# Mutating a nanobody against a UrcA family protein

The target, a UrcA family protein from Janthinobacterium, or possibly one domain of it: MKLVLALLLGLPLLAGAQEKLPADVAKYVENAEMCEHFAGEWDDNDKARQREIIQAIDQSCGAAQRQLKRLHVKYARQPAIKKVIAAHANDAVMSFRIQGKRG

The starting binder, a 122-residue nanobody: QVQLQESGGGLVQAGGSLRLSCAASGNINRIYAMGWYRQAPGKEREFVAGILFNGRTKYADSVKGRFTISRDNAKNTVYLQMNSLKPEDTAVYYCAVHLGFSSDTGTADEYWGQGTQVTVSS

Backbone model:
């Protein structure tokens, strides 16, 4: 009975925190990695594949950019999480934007 | 719509150089890829060089080390510097730009230039 307190509170949360990102950061990481992956998968000779890749780029890179903006502010005071967020702001995520204002 | 303006083709002796340009203008929101393809008489069109929205470049094996693709994002312009030209490089060169998908048809917004002739004499 008196040992129930030690089981309730301590160890699982600490272990989870070290190996596991907050859910919103984990989803951003997934999107950022998919963005980079599909940017590298472009097939210059396969139009059907190009369609798939463009759709995947729009979805994953667009989501990652919106998440990056939000998470940068949300985790501004958590250095370990900030490092993870910054590490996944890869070339594809950062380059995905509207081209040309005259456009 | 989008217009492509190609320039820089012509006649050159083997070992010479040419620089192709392709400027995209019009209602451009997003560019996924820009690139160059070529088609010699009696052959299928083949990929030459491409540049992706993240700046990564790709080259056909036959042109690696001789051709360099580059981009000016402010002008929506792609360039192909062609050095050490060979008679086998003789072809019509086409610029292509991939802008996205039409939501109405699911069809890619892909634009092609009319082509510019490159002729390399021996």
């Amino acid at each position: 009975m008196k040992l129930v307190l030690a089981l309730l509170l301590g160890l699982p949360l600490l272990a989870g925190a070290q190996e596991k990102l907050p859910a919103d950061v984990a989803k951003y990481v997934e999107n950022a990695e998919m963005c980079e992956h599909f940017a590298g998968e472009w097939d210059d000779n396969d139009k059907a594949r190009q369609r798939e890749i463009i759709q995947a780029i729009d979805q994953s890179c667009g989501a990652a950019q919106r998440q990056l903006k939000r998470l940068h502010v949300k985790y501004a005071r958590q250095p370990a999480i900030k490092k993870v967020i910054a590490a996944h702001a890869n070339d594809a995520v950062m380059s995905f934007r509207i081209q040309g204002k005259r456009g | 719509q989008v217009q492509l303006q190609e320039s820089g083709g012509g006649l050159v002796q083997a070992g010479g150089s040419l620089r192709l340009s392709c400027a995209a203008s019009g209602n451009i929101n997003r560019i996924y890829a820009m690139g160059w393809y070529r088609q010699a008489p009696g052959k299928e069109r083949e990929f030459v060089a491409g540049i992706l929205f993240n700046g990564r470049t790709k080259y056909a094996d036959s042109v690696k080390g001789r051709f360099t693709i580059s981009r000016d994002n402010a002008k929506n312009t792609v360039y192909l510097q062609m050095n050490s030209l060979k008679p086998e490089d003789t072809a019509v060169y086409y610029c292509a730009v991939h802008l996205g998908f039409s939501s109405d048809t699911g069809t890619a917004d892909e634009y092609w230039g009319q082509g510019t002739q490159v002729t390399v004499s021996s």

The site on the target is largely helical. It includes the hydrophobic Ala39, Ile54, Ile57 and Ala92 and the charged Lys47, Arg51 and Asp58, while nearby loops supply Trp42, Asp44, Phe96 and Arg97. The nanobody meets it with its three binding loops, CDR1 to CDR3, and some framework residues. Numbering runs sequentially along each chain, without an antibody scheme.

Every structure here is a computed model, and every effect on binding is judged from those models, not measured.

## Tyrosine 32 to leucine

Q: What happens when this CDR1 aromatic becomes aliphatic?

A: The design is a poorer predicted binder than the start. The binder's Tyr32 lies against the target's Ile54, Ile57 and Asp58, and hydrogen bonds to Asp58. Leucine is shorter and cannot make that bond, but the model finds no reliable placement for this design, so the cause is uncertain.

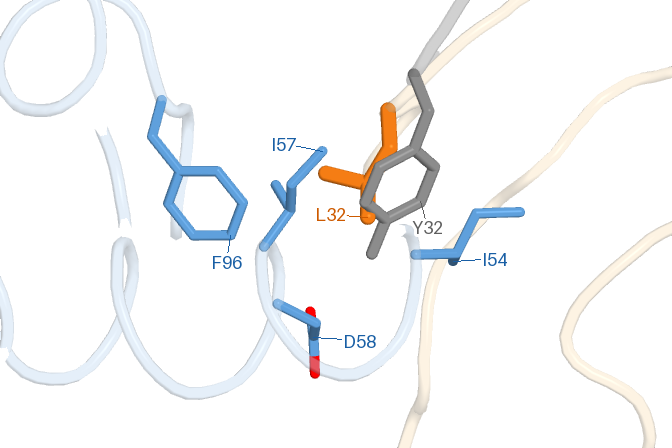
Tyrosine 32 to leucine, with the old side chain in gray, the new one in orange, and the target's Ile54, Ile57, Asp58 and Phe96 in blue. Here and below, any dashes link polar atoms that lie close in one sampled model; the description keeps to bonds found in a majority of the models.

## Glycine 50 to serine

Q: Does a small hydroxyl at the start of CDR2 matter?

A: The modelled interface improves. Gly50 has no steady contact, whereas serine hydrogen bonds to the target's Asp44. A short donor suits an acidic partner, which probably explains the gain, even though the binder's Tyr37 and Phe101 lose some packing. Ser50 is carried forward.

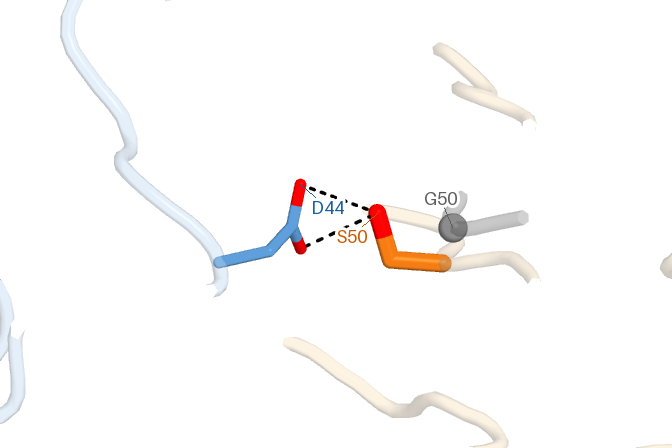
Glycine 50 to serine, beside the target's Asp44.

## Alanine 33 to tyrosine, phenylalanine 53 to histidine, phenylalanine 101 to tyrosine and glutamate 110 to glutamine

Q: How does a design fare with mutations in all three loops?

A: It comes out far behind the best design so far in the prediction, with no dependable docking. Beforehand, Ala33 rests on the target's Trp42, Phe53 fills a mostly hydrophobic patch around Ile57 and Phe96, Phe101 touches Gln55, and Glu110 pairs with Lys47. Crowding, added polarity or the lost charge could each be responsible.

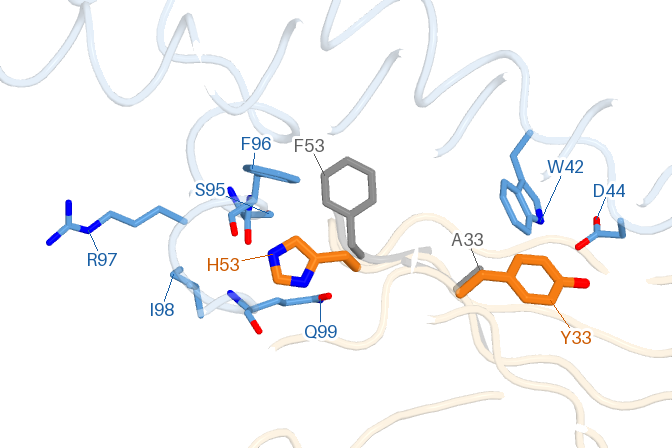
Phenylalanine 53 to histidine and alanine 33 to tyrosine, laid onto the earlier design's pose near the target's Trp42, Asp44, Ser95 and Phe96.

## Tyrosine 32 to phenylalanine, alanine 33 to histidine, asparagine 54 to histidine and leucine 99 to glycine

Q: What do three different rings and a glycine in CDR3 do?

A: They are predicted to impair binding severely, and no convincing complex emerges. Tyr32 gives up the hydroxyl that bonds to the target's Asp58, and histidines replace smaller residues touching its Trp42 and Ala92. Leu99 only grazes the target's Ile54, though glycine may loosen the loop. No single mutation can be blamed.

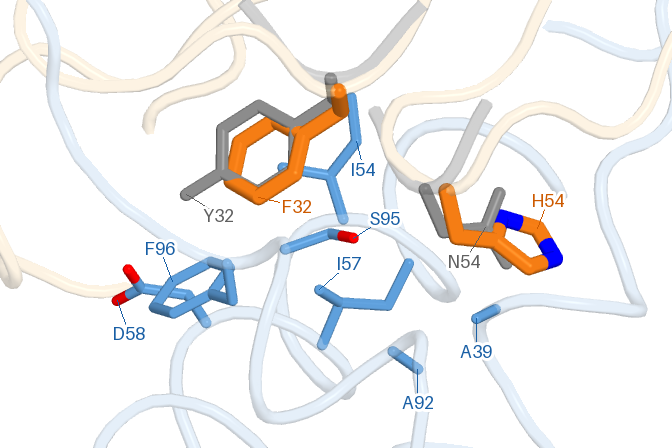
Tyrosine 32 to phenylalanine and asparagine 54 to histidine, with the target's Ile54, Ile57, Asp58, Ala92 and Phe96.

## Glutamate 110 to tryptophan

Q: What if this CDR3 acid becomes a large aromatic?

A: The design is predicted to bind much more weakly. Glu110 forms a salt bridge with the target's Lys47, while tryptophan merely brushes Gln50. The binder's Lys58 also loses its bridge to Asp44. Extra packing on the target's Ile54 and Arg51 does not compensate, suggesting that Lys47 favors an acidic partner.

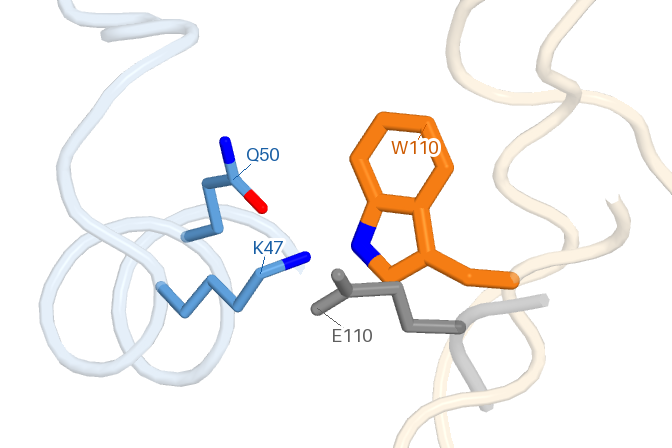
Glutamate 110 to tryptophan, near the target's Lys47 and Gln50.

## Lysine 58 to arginine

Q: Does the choice of basic residue matter here, just past the CDR2 turn?

A: Predicted binding is about the same. The binder's Lys58 hydrogen bonds to the backbone of the target's Trp42 and forms a salt bridge with Asp44. Arginine hardly touches either, so those bonds appear dispensable. The mutation is not kept.

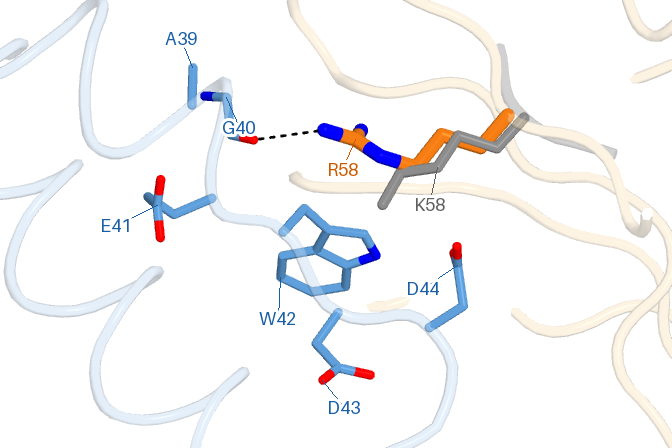
Lysine 58 to arginine, alongside the target's Ala39 through Asp44.

## Asparagine 54 to isoleucine

Q: What does a hydrophobic residue do at this CDR2 position?

A: The design comes out level in the prediction. Asn54 touches the target's Ala92, and isoleucine reaches Ala39 as well, but the binder's Phe53 loses contact with Ala92. The gain and loss may cancel. Asparagine stays.

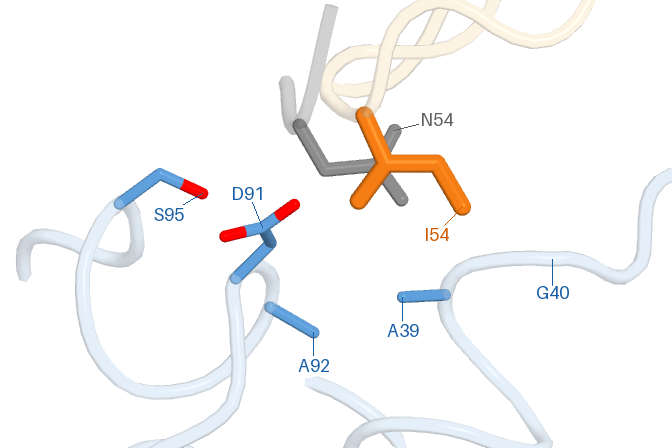
Asparagine 54 to isoleucine, with the target's Ala39, Asp91, Ala92 and Ser95.

## Leucine 52 to aspartate

Q: How does an acid fare in place of this CDR2 leucine?

A: The modelled interface deteriorates sharply. Leu52 packs against the target's Trp42, whereas aspartate scarcely reaches Trp42, Ala39 or Gly40. Despite some new contacts elsewhere, the likely cost is replacing a greasy neighbor of the tryptophan ring with a charge that prefers water.

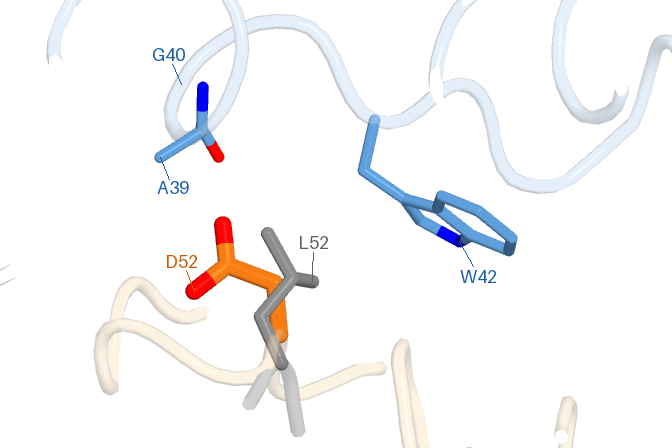
Leucine 52 to aspartate, near the target's Ala39, Gly40 and Trp42.

## Arginine 30 to tyrosine and lysine 58 to asparagine

Q: What follows when two positive charges, in CDR1 and CDR2, become neutral?

A: The design is a better predicted binder. Arg30 lies against the target's Phe96 and Gln99. Tyrosine keeps those contacts, adds packing on Arg97 and hydrogen bonds to its backbone. Asn58 replaces lysine's bonds to the target's Trp42 and Asp44 with a neutral hydrogen bond to Asp44. The tyrosine's broader fit is a plausible contributor, but neither mutation is tested alone. Both are carried forward.

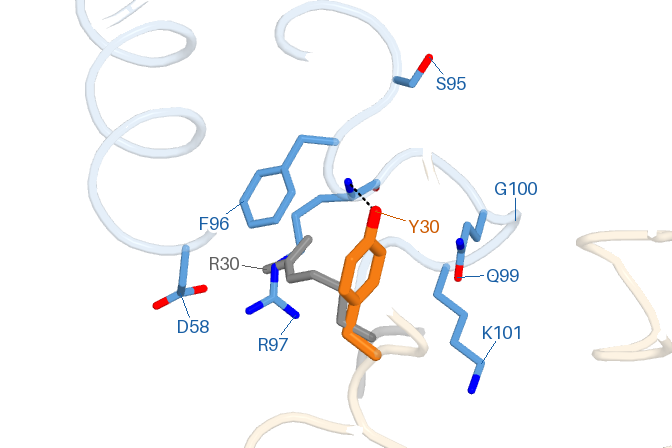
Arginine 30 to tyrosine, with the target's Ser95, Phe96, Arg97 and Gln99.

## Asparagine 54 to leucine and arginine 56 to isoleucine

Q: What is the effect of two hydrophobic replacements in CDR2?

A: Predicted binding is far weaker, and the model cannot place the binder with confidence. Previously, Asn54 touches the target's Ala92 and Arg56 touches Gly40. Since isoleucine is tolerated at 54, suspicion leans toward losing Arg56, although leucine's different shape could also matter.

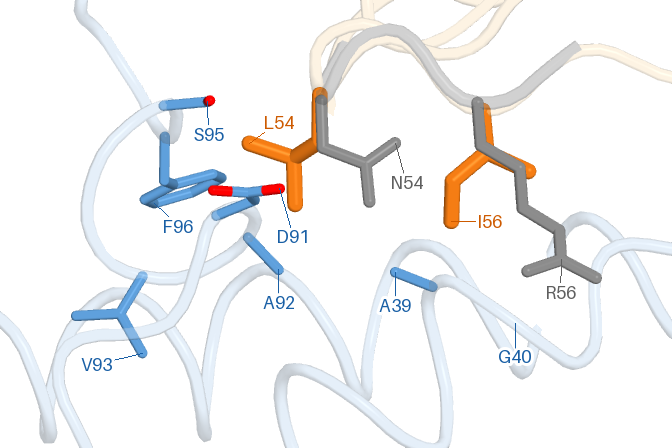
Asparagine 54 to leucine and arginine 56 to isoleucine, laid onto the earlier design's pose near the target's Ala39, Gly40 and Ala92.

## Histidine 98 to phenylalanine

Q: What does a nonpolar ring do at the base of CDR3?

A: This design falls far behind in the prediction. Like histidine, phenylalanine packs on the target's Trp42, and it adds Ile54, so the local contacts do not explain the drop. Elsewhere, CDR3 makes new contacts with Gln50 and Arg51, but the binder's Asp109 loses its salt bridge to Arg51 and Tyr32 leaves Phe96. The ring may fit poorly among its present neighbors.

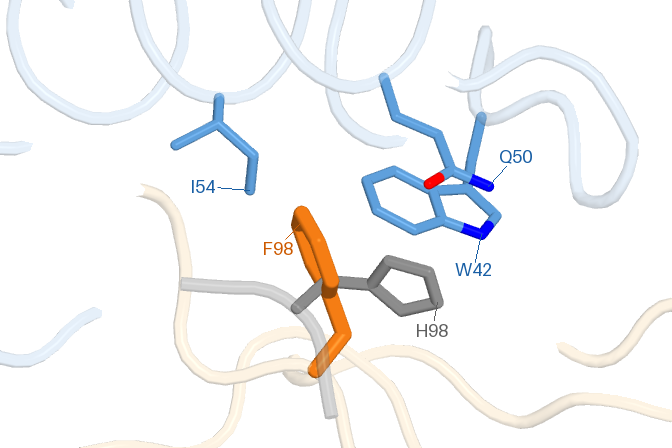
Histidine 98 to phenylalanine, with the target's Trp42, Gln50 and Ile54.

## Phenylalanine 53 to asparagine and arginine 56 to methionine

Q: How does CDR2 respond to exchanging a ring and a charge?

A: The design is a much poorer predicted binder, without a trustworthy pose. Phe53 spans the target's Ala39, Ile57, Ala92, Ser95 and Phe96, a surface that small, polar asparagine is unlikely to cover. Arg56, which touches Gly40, is replaced too, so the two effects cannot be separated.

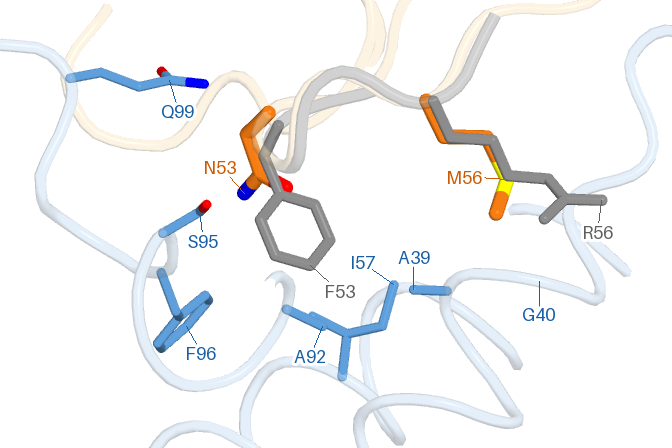
Phenylalanine 53 to asparagine and arginine 56 to methionine, laid onto the earlier design's pose by the target's Ala39, Gly40, Ile57, Ala92 and Phe96.

## Tyrosine 30 to isoleucine, serine 50 to glycine, leucine 52 to histidine and histidine 98 to phenylalanine

Q: What happens when a return to glycine accompanies three other mutations?

A: Binding is predicted to suffer greatly, and no credible arrangement is found. The design removes Tyr30 from the target's Phe96 and Arg97, deletes the serine that bonds to Asp44, and alters Leu52 and His98, both of which touch Trp42. Any of these could contribute.

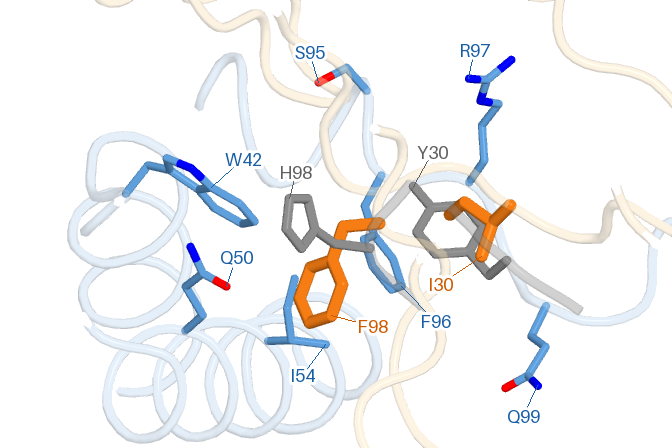
Tyrosine 30 to isoleucine and histidine 98 to phenylalanine, with the target's Trp42, Gln50, Ile54, Phe96 and Arg97.

## Tyrosine 32 to isoleucine, histidine 98 to phenylalanine, aspartate 109 to phenylalanine and glutamate 110 to aspartate

Q: What comes of changing CDR1 together with both ends of CDR3?

A: The design is predicted to bind more tightly, and all four mutations are carried forward. Ile32 gives up tyrosine's contacts with the target's Asp58 and Phe96, keeps Ile54 and Ile57, and adds Trp42. Phe98 retains histidine's contact with Trp42 and reaches Gln50. Phe109 trades aspartate's salt bridge to Arg51 for packing along Lys47, Gln50, Arg51 and Ile54, whose side chains all offer carbon surface to a ring. Asp110 preserves the bridge to Lys47, and the backbone of the binder's Phe101 now hydrogen bonds to Asp58.

Phe98 alone is strongly unfavorable in the prediction, as is leucine at 32 to a lesser degree, so these hydrophobic residues may work only as a fitted set. The credit belongs to the combination.

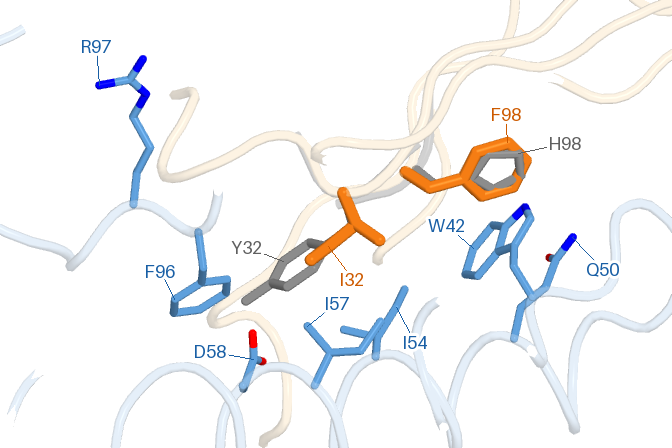
Tyrosine 32 to isoleucine and histidine 98 to phenylalanine, with the target's Trp42, Gln50, Ile54, Ile57 and Asp58.

## Asparagine 54 to aspartate and leucine 99 to proline

Q: What do an acid in CDR2 and a proline in CDR3 change?

A: The modelled interface deteriorates. The binder's Asn54 now makes only glancing contacts, while aspartate sits against the target's Ala92 and the like-charged Asp91. Proline, like leucine, only skims the target's Ile54, but it may reshape CDR3: Phe101 loses its bond to Asp58, and Phe109 leaves Lys47 and Gln50. Either mutation could be at fault.

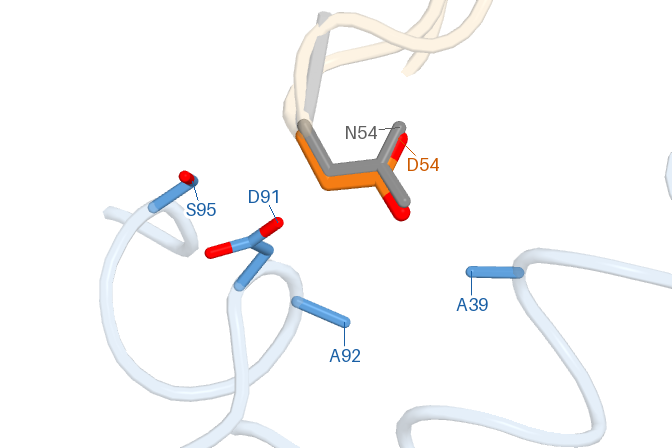
Asparagine 54 to aspartate, near the target's Ala39, Asp91, Ala92 and Ser95.

## Asparagine 54 to alanine and phenylalanine 109 to leucine

Q: How does the design fare with two smaller side chains?

A: It is predicted to bind more weakly than the best design so far. Ala54, like asparagine, makes little contact. Leu109 holds the target's Arg51 and Ile54 but misses Lys47 and Gln50, and Phe101 again loses its bond to Asp58. Reduced coverage at 109 is the likelier explanation, though it is not isolated.

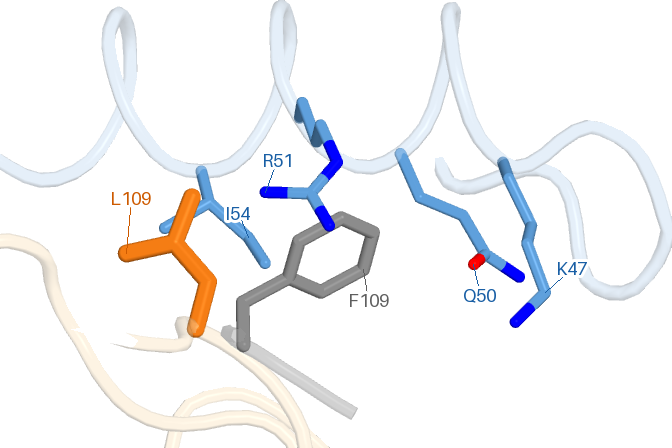
Phenylalanine 109 to leucine, with the target's Lys47, Gln50, Arg51 and Ile54.

## Glycine 100 to glutamate

Q: What does adding an acidic side chain within CDR3 do?

A: It is predicted to impair binding. Gly100 lightly touches the target's Ile54 and Asp58. Glutamate presses against Asp58, bringing negative charges together, and Phe101's backbone bond to that residue disappears. Repulsion is a likely cause, perhaps along with lost flexibility.

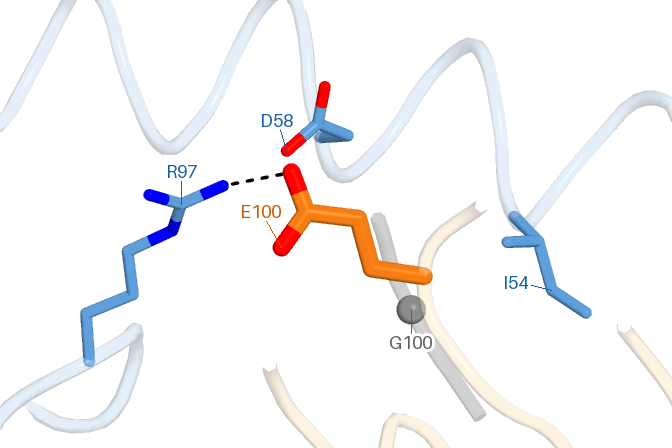
Glycine 100 to glutamate, beside the target's Ile54, Asp58 and Arg97.

## Serine 103 to isoleucine

Q: Does a bulkier residue in the middle of CDR3 make a difference?

A: The prediction is essentially unchanged. Ser103 just brushes the target's Gln55, and isoleucine makes no consistent contact, so the position seems peripheral. Serine stays.

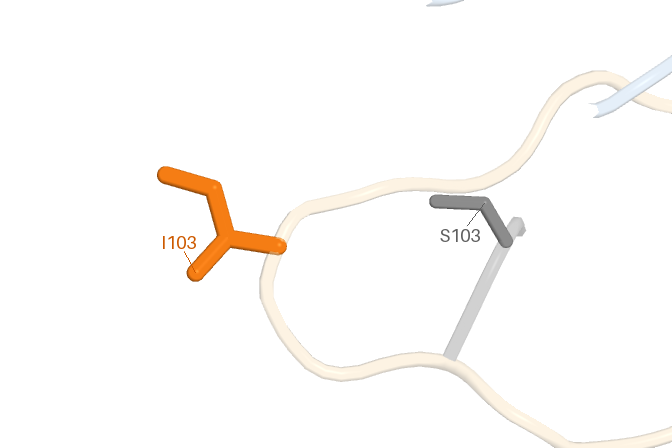
Serine 103 to isoleucine, with the old binder laid onto the new pose and no target residue close enough to draw.

## The resulting design and what the target favors

The best design overall carries Tyr30, Ile32, Ser50, Asn58, Phe98, Phe109 and Asp110. It is a far better predicted binder than the start, with a confidently modelled interface.

Its sequence: QVQLQESGGGLVQAGGSLRLSCAASGNINYIIAMGWYRQAPGKEREFVASILFNGRTNYADSVKGRFTISRDNAKNTVYLQMNSLKPEDTAVYYCAVFLGFSSDTGTAFDYWGQGTQVTVSS

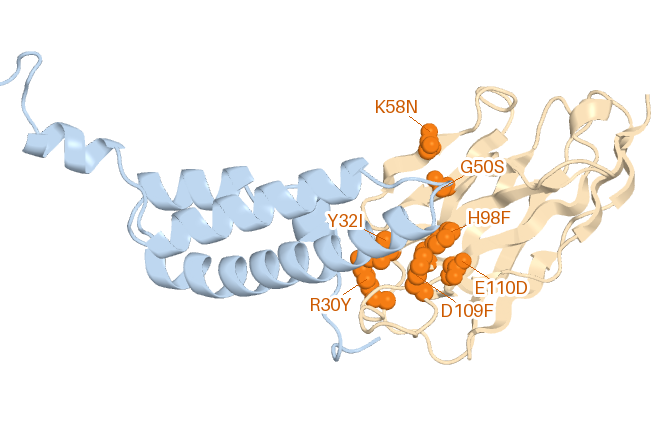
The whole final complex, with the target in pale blue, the binder in pale orange and side chains that differ from the start as orange spheres.

The predictions favor nonpolar cover for the target's Trp42, supplied by the binder's Ile32, Ala33, Leu52 and Phe98. They also favor rings on the broader surfaces: Phe53 over the target's Ala39, Ile57, Ala92 and Phe96, Tyr30 against Phe96 and Arg97, and Phe109 along the helix from Lys47 to Ile54. Much of this evidence comes from combined mutations, and Phe98 is favored only in company with the changes at 32, 109 and 110.

Polar partners complete the modelled interface. The target's Asp44 takes neutral hydrogen bond donors from the binder's Ser50, Asn58 and Tyr37. Its Lys47 favors an acid at binder position 110, and its Asp58 accepts a bond from Phe101's backbone, a bond that several poorer predicted binders lose.

The predictions argue against an acid at binder position 52 or 100 and against tryptophan at 110. Replacing Phe53 or Arg56 looks risky, though neither is tested alone. Isoleucine at 54 or 103 brings no predicted gain, so added hydrophobic surface appears useful only where it fits the target and the neighboring binder residues.